Engineer: The target is a KaiC-like domain-containing protein from Archaeoglobus.

Target sequence: MTHVLINGPPGTGKCKILEDVSKEFDNVVWVTTLSSAYFVRKRIGREDVWIIDTYTWGKKNSEDSRDIIVSNPLNLNEVSLAINKVLDGLDGSYLLIMNSISGLLIYHTYQRILHFLRALLVRVEKEKSNSIFTLVKDAHEKSVEVSISMFFPNIVETKEDGKVRIIKSSVPLDKSDFDSNEAKEIIKRMLKESL

Starting minibinder: MSEEEEIEAKAEEIKKRLAEARKEKDKKKVQKMLDDIADAINKHQDEFDEDIMEELWKTWREIVDLHLSKKEAKKFVDKVAKKLLN

Folding the sequences together gives this model.
């Protein structure tokens, strides 16, 4: 089991990496904070994923029985409860995706987000499972980015030129800069070789 | 005009409104502009992909933080979020 942070500017391929990597897992729980469950489900194209929607704020009916719409995402306890309810019902290991932490940071202080993240990551570790979180680079104070980054044994930075830099890695690497396809394979190794 | 071109045009219009808000010096006027812009972003939630949404909300928040103190920003963002919930 391991955790991966993908940090990068908008439009640098973070979502595509998440989509491609998620295909390696039978149990996927996808928390969306900047897009609706409808859009995410349409984009990822697979039925067998749980989507926790913190973006529509309870204003839309679910179109899929595996879409969990959080009615009040200003309450992180409601977000936690929705995630925990889905995880409680899963058999075996899973991949937890949060795209993105930045969506929650619009409304929540970073101290509340750090507490929320720590509790969630500890649960994922205890259940011998994996997670990928994304963050919008340079959208937040540097101290916030650093504090969040400290929770992750793997840190991947997507860049505007289409390259990917591995800042921190739990698996051995010969270089730090990769193209998008190379980076996807490294992330899959991180997730599969974690003990 | 294609659907993709229409979506890009809508996003560009919002980016122009954000640029205007960034230049505005009157705190009360900036807050009104940002409130209206947040509503516009949210209305396009089923059209704008994650990349567009990330860019717009990042810029929106930067402008809040540019013009408002931490206490003022917290109060303003809470008000905007509560409005979007209704």
């Amino acid at each position: 089991m391991t955790h991966v942070l993908i940090n990068g500017p908008p439009g640098t391929g973070k979502c595509k990496i998440l989509e491609d990597v998620s295909k390696e897992f039978d149990n996927v729980v996808w928390v969306t904070t900047l897009s609706s469950a409808y859009f995410v489900r349409k984009r990822i194209g697979r039925e067998d994923v749980w989507i926790i929607d913190t973006y529509t704020w309870g204003k839309k009916n679910s179109e899929d029985s595996r879409d969990i719409i959080v009615s009040n995402p200003l309450n992180l306890n409601e977000v936690s409860l929705a995630i925990n309810k889905v995880l409680d019902g899963l058999d075996g290991s899973y991949l937890l995706i949060m795209n993105s932490i930045s969506g929650l940071l619009i409304y929540h202080t970073y101290q509340r987000i750090l507490h929320f993240l720590r509790a969630l990551l500890v649960r994922v570790e205890k259940e011998k499972s994996n997670s990928i979180f994304t963050l919008v680079k340079d959208a937040h104070e540097k101290s916030v980015e650093v504090s969040i980054s400290m929770f992750f044994p793997n840190i991947v930075e997507t860049k505007e030129d289409g390259k990917v830099r591995i800042i921190k890695s739990s698996v051995p690497l010969d270089k730090s800069d990769f193209d998008s396809n190379e980076a996807k394979e490294i992330i899959k190794r991180m997730l599969k070789e974690s003990l | 005009m294609s659907e993709e071109e229409e979506i890009e045009a809508k996003a560009e219009e919002i980016k122009k409104r954000l640029a205007e808000a960034r230049k505005e010096k009157d705190k009360k006027k900036v807050q009104k502009m940002l409130d209206d812009i947040a509503d516009a972003i949210n209305k396009h939630q089923d059209e704008f992909d994650e990349d567009i949404m990330e860019e717009l909300w990042k810029t929106w928040r930067e402008i809040v933080d540019l013009h408002l103190s931490k206490k003022e920003a917290k109060k303003f963002v809470d008000k905007v979020a509560k409005k979007l919930l209704n």

Analyst: All structures and binding effects here are predictions, so they may be mistaken.

Engineer: With the starting design as the template, what do E50K, D78T and L85M do?

Analyst: Together they are computed to be strongly unfavorable. The binder's E50 rests against target C15, S35 and F39, its L85 meets target W57 and L74, and its D78 grazes target Y107. The charge reversal may hurt, but the variant cannot be placed reliably, and no change is isolated.

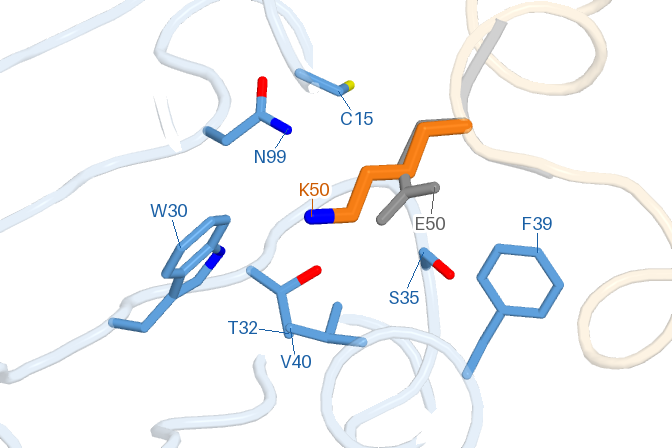
E50K laid onto the template's pose near target C15, S35 and F39, with the old side chain gray, the new orange and target residues blue. Here and below, any dashes link polar atoms that lie close in one sampled model; the text goes by what most predictions agree on, which may be fewer bonds.

Engineer: What about F48L with E55W?

Analyst: That pair is computed to be unfavorable. In the template, loop residue F48 brushes target F39, and E55 in helix 3 lies against target P10. Tryptophan may be too bulky there, though the variant's pose is uncertain.

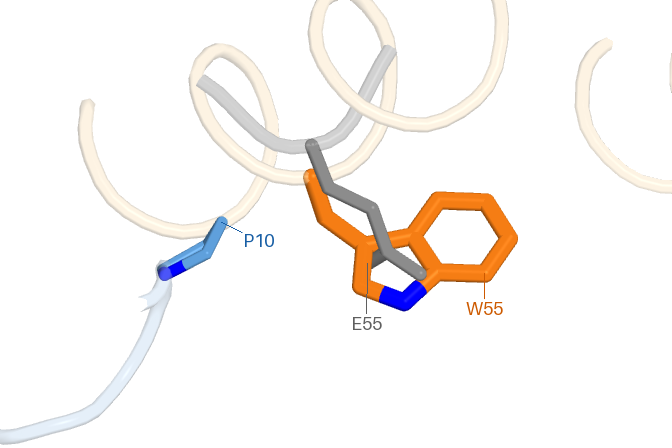
E55W beside target P10.

Engineer: And D46Y, E54F and L84W?

Analyst: This step also computes as unfavorable. Binder D46 and E54 form salt bridges with target K60 and K14, respectively, which aromatic rings cannot replace. Binder L84 sits against target W57. Losing the charge pairs is a plausible cause, but there is no dependable pose to support it.

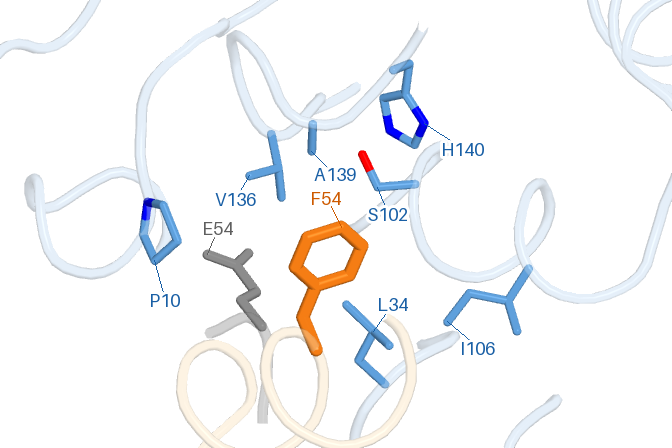
E54F among target P10, L34 and V136.

Engineer: How does E55I fare alone?

Analyst: It is computed to be neutral, so the template stays. Isoleucine touches target P10 as glutamate does, while binder K58 loses its contact with that proline. The charge at binder position 55 appears dispensable.

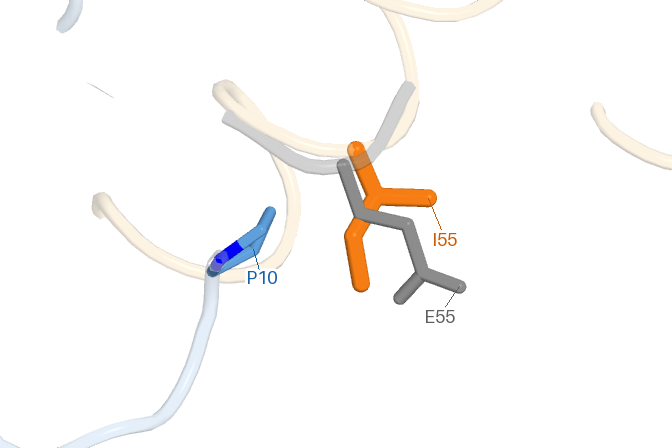
E55I next to target P10.

Engineer: What happens with E54Y and L84Y?

Analyst: The computed effect is unfavorable. Rings again replace the glutamate paired with target K14 and the leucine beside target W57. The new contacts are unclear, and either change could be responsible.

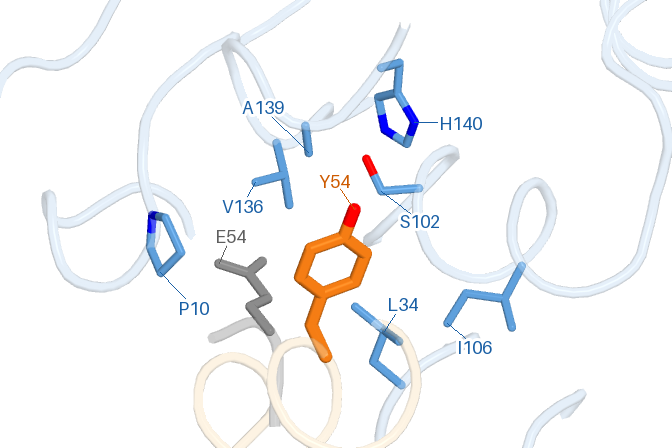
E54Y with target P10, L34 and V136.

Engineer: How about Q45F, W57I and K75L?

Analyst: They compute as about even and are not kept. In helix 2, binder F45 retains glutamine's contact with target Y55 and adds target T56 and K60. Shrinking binder W57 keeps target I106 but gives up target L34, and binder position 75 makes no lasting contact either way. Gains and losses may cancel.

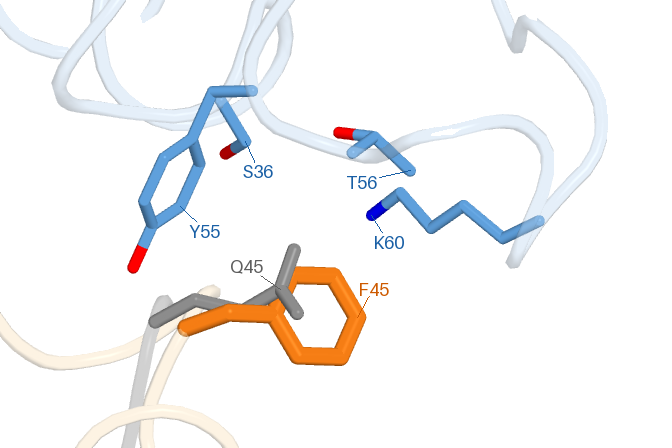
Q45F near target Y55, T56 and K60.

Engineer: What do E62Q, D78K and L85A give?

Analyst: They are computed to be favorable, and this variant becomes the template. In helix 4, binder A85 keeps target W57 but leaves target L74, which binder K78 now grazes. Binder position 62 still only skims target D138. Elsewhere, binder E54 gains target L34, and binder W57 gains target Y55. A smaller side chain may let helix 3 settle closer, but the credit belongs to the whole set.

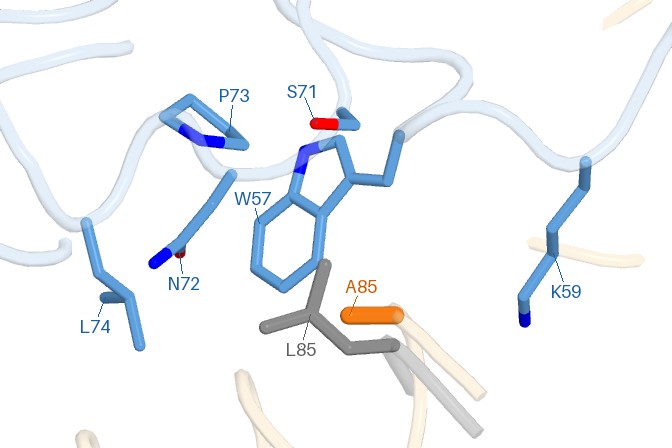
L85A near target W57, K59 and L74.

Engineer: On that template, what about Q45V, E54I and A85F?

Analyst: The prediction is strongly unfavorable. Binder V45 still meets target Y55, and binder F85 reaches target T56 and W57. Binder I54 lies against target L34, S102 and V136 but cannot pair with target K14. Binder D51 takes over that salt bridge, while binder W57 loses target L34. Every variant replacing E54 fares worse, suggesting its charge matters, though other changes always accompany it.

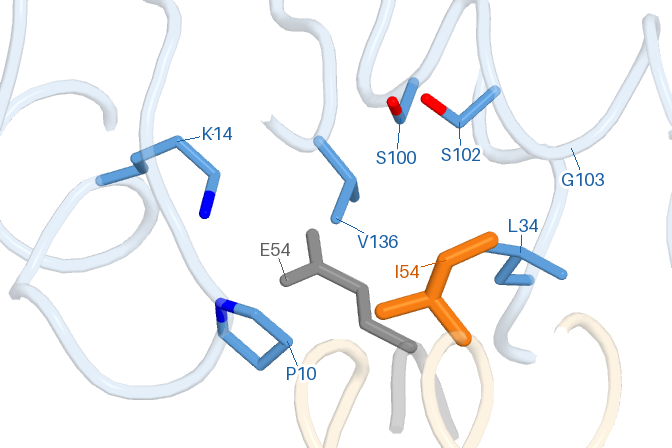
E54I among target K14, L34, S102 and V136.

Engineer: And K58I by itself?

Analyst: It is computed to be strongly favorable and joins the template. The helix 3 lysine hydrogen-bonds to the backbone of target K137 and touches target A139. Isoleucine gives up that bond and nestles against target S102 and A139. With target I106 and V136 nearby, this largely nonpolar patch probably suits a branched hydrocarbon better than a charge that must shed water.

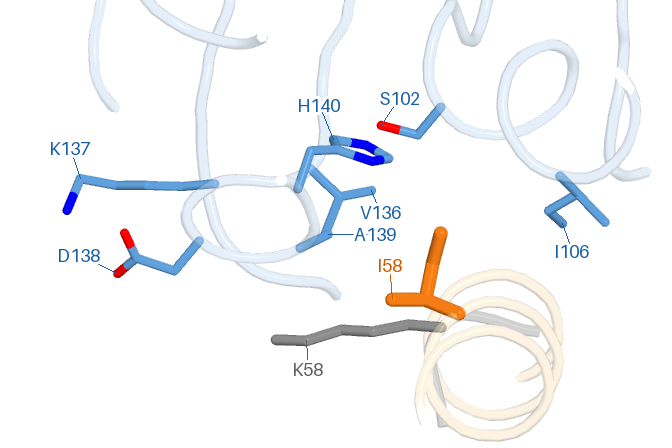
K58I near target S102, K137 and A139.

Engineer: What comes of Q45Y, V77Y and N86W?

Analyst: That step is computed to be unfavorable. Binder Y45 adds target K60 to its contact with target Y55, and binder Y77 meets target Y107 as valine does. The binder's previously unengaged terminal position now touches target T56 and K59, with a backbone hydrogen bond to the latter. These added contacts do not explain the decline.

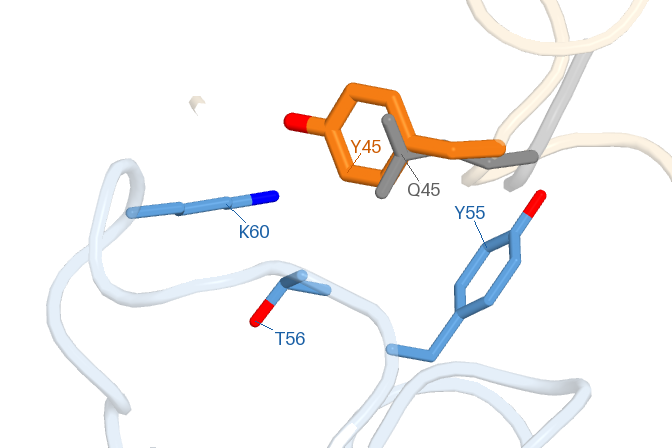
Q45Y beside target Y55, T56 and K60.

Engineer: What if N86W comes with W57F?

Analyst: The computed result is essentially unchanged, and neither is carried forward. Binder F57 preserves tryptophan's contact with target L34, binder W86 only brushes target Y55, and binder I58 gains target I106. A smaller ring seems tolerable at binder position 57.

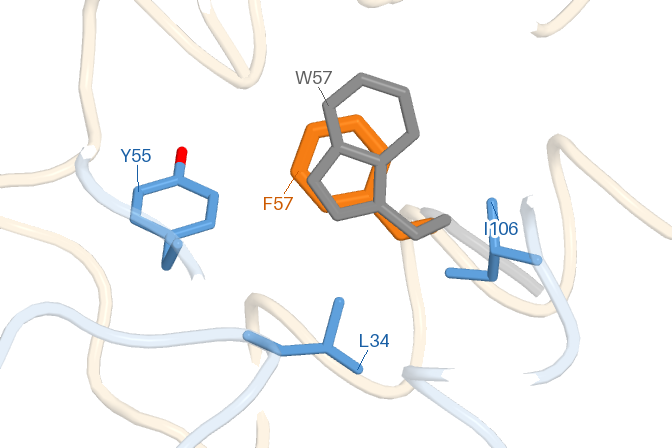
Binder W57F near target L34, Y55 and I106.

Engineer: How do E47L, E55V and I58E compare?

Analyst: They compute as strongly unfavorable. Binder position 47 still skims target F39, and binder V55 keeps target P10. Binder position 58 shifts from target S102 and A139 to target V136 and A139. Because lysine also does worse than isoleucine there, returning a charge to this patch is the likeliest cause, although this step does not isolate it.

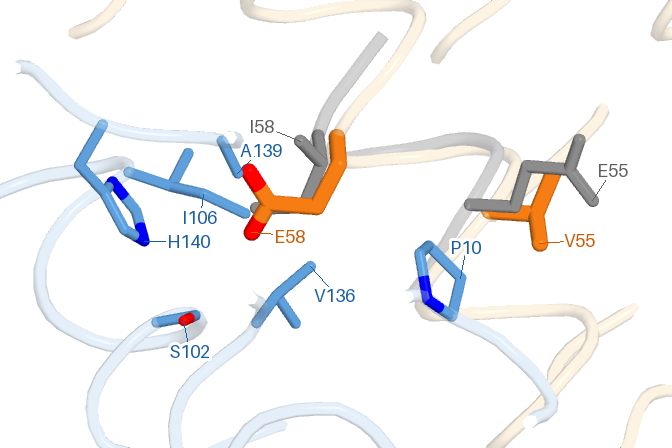
I58E and E55V with target P10, S102, V136 and A139.

Engineer: And R61K with A81I?

Analyst: The pair is computed to be favorable, and both enter the template. Binder K61 stays against target I106 but lacks arginine's hydrogen bond to its backbone. Binder A81 touches target W57, L74 and Y107, whereas isoleucine touches only the tryptophan. The larger hydrocarbon may fit that ring more snugly, but the contacts offer no clear explanation, and either change could be responsible.

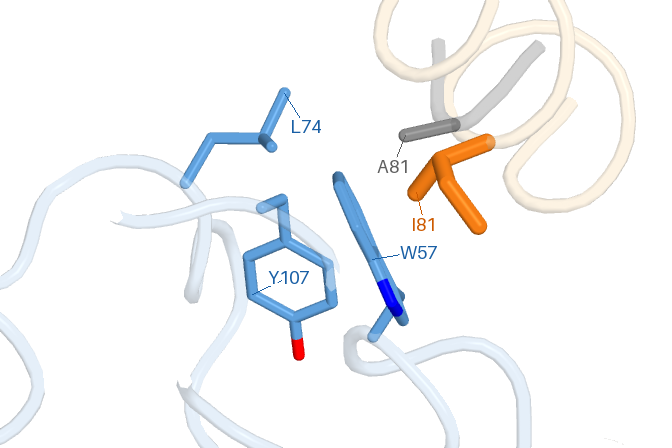
A81I near target W57, L74 and Y107.

Engineer: What does D49V do?

Analyst: Its computed effect is unfavorable. Both side chains lie against target F39, so contacts do not account for it. Aspartate often caps the start of a helix, and it may do so in this binder loop just before helix 3, where valine's side chain could not.

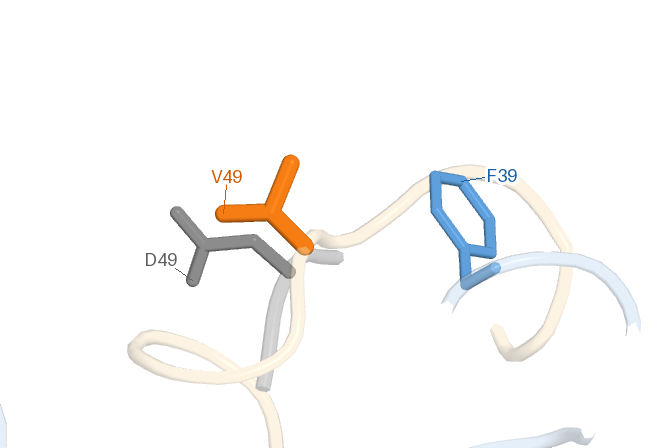
D49V beside target F39.

Engineer: What about Q45K, W57I and Q62E?

Analyst: They are computed to be unfavorable, leaving the template as it is. Binder I57 keeps target L34 but loses tryptophan's packing and hydrogen bond with target Y55, and binder N42 also loses its bond to that tyrosine. Binder K45 still touches target Y55 but brings a like charge near target K60, while binder position 62 still grazes target D138 and A139. Since W57I also appears in a neutral step, its cost may depend on the accompanying residues.

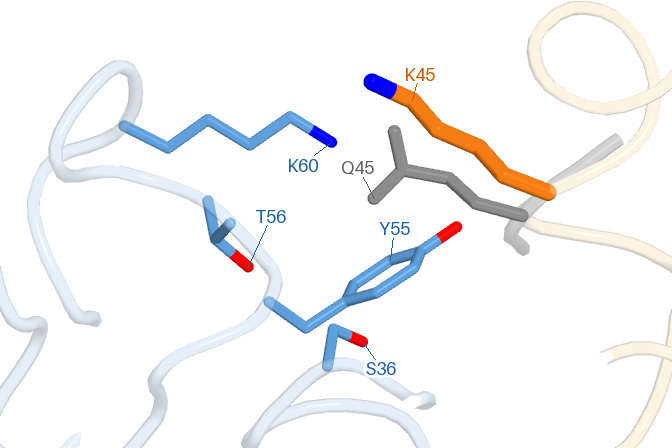
Q45K near target Y55, T56 and K60.

Engineer: Which design ranks best overall?

Analyst: The one carrying K58I, R61K, E62Q, D78K, A81I and L85A. It is computed to be far more favorable than the start, with a confidently modelled interface.

Final sequence: MSEEEEIEAKAEEIKKRLAEARKEKDKKKVQKMLDDIADAINKHQDEFDEDIMEELWITWKQIVDLHLSKKEAKKFVKKVIKKLAN

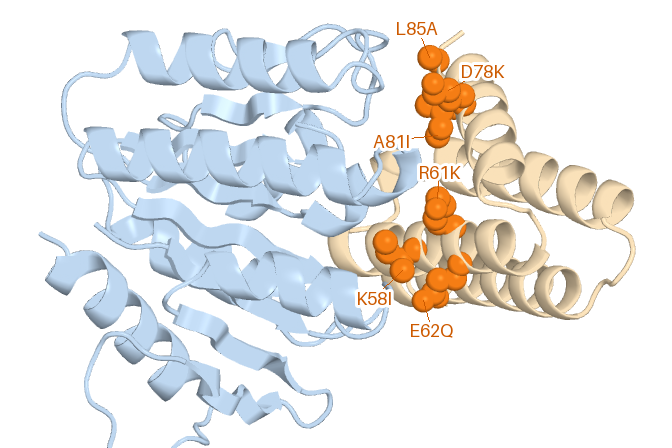
The final complex, with the target pale blue, the binder pale orange and side chains that differ from the start as orange spheres.

Engineer: So what does this target want from a binder?

Analyst: The predictions favor an interface centered on helix 3. The clearest preference is a nonpolar side chain, here isoleucine, at binder position 58 against target S102 and V136. They also favor keeping binder E54 paired with target K14 and, more tentatively, an aromatic at binder position 57 against target L34 and Y55. Binder N42, Q45 and M53 surround that same tyrosine.

In the best model, the binder's acidic D46 and E50 pair with target K60 and R43, and its K61 rests on target I106. In helix 4, nonpolar I81 and small A85 meet target W57. Support for these choices comes only from grouped changes, whereas the preference for aspartate over valine at binder position 49 is isolated.

The predictions argue against a charge at binder position 58, against replacing the acids that form salt bridges, and against assuming that larger aromatics help simply because they touch more of the target.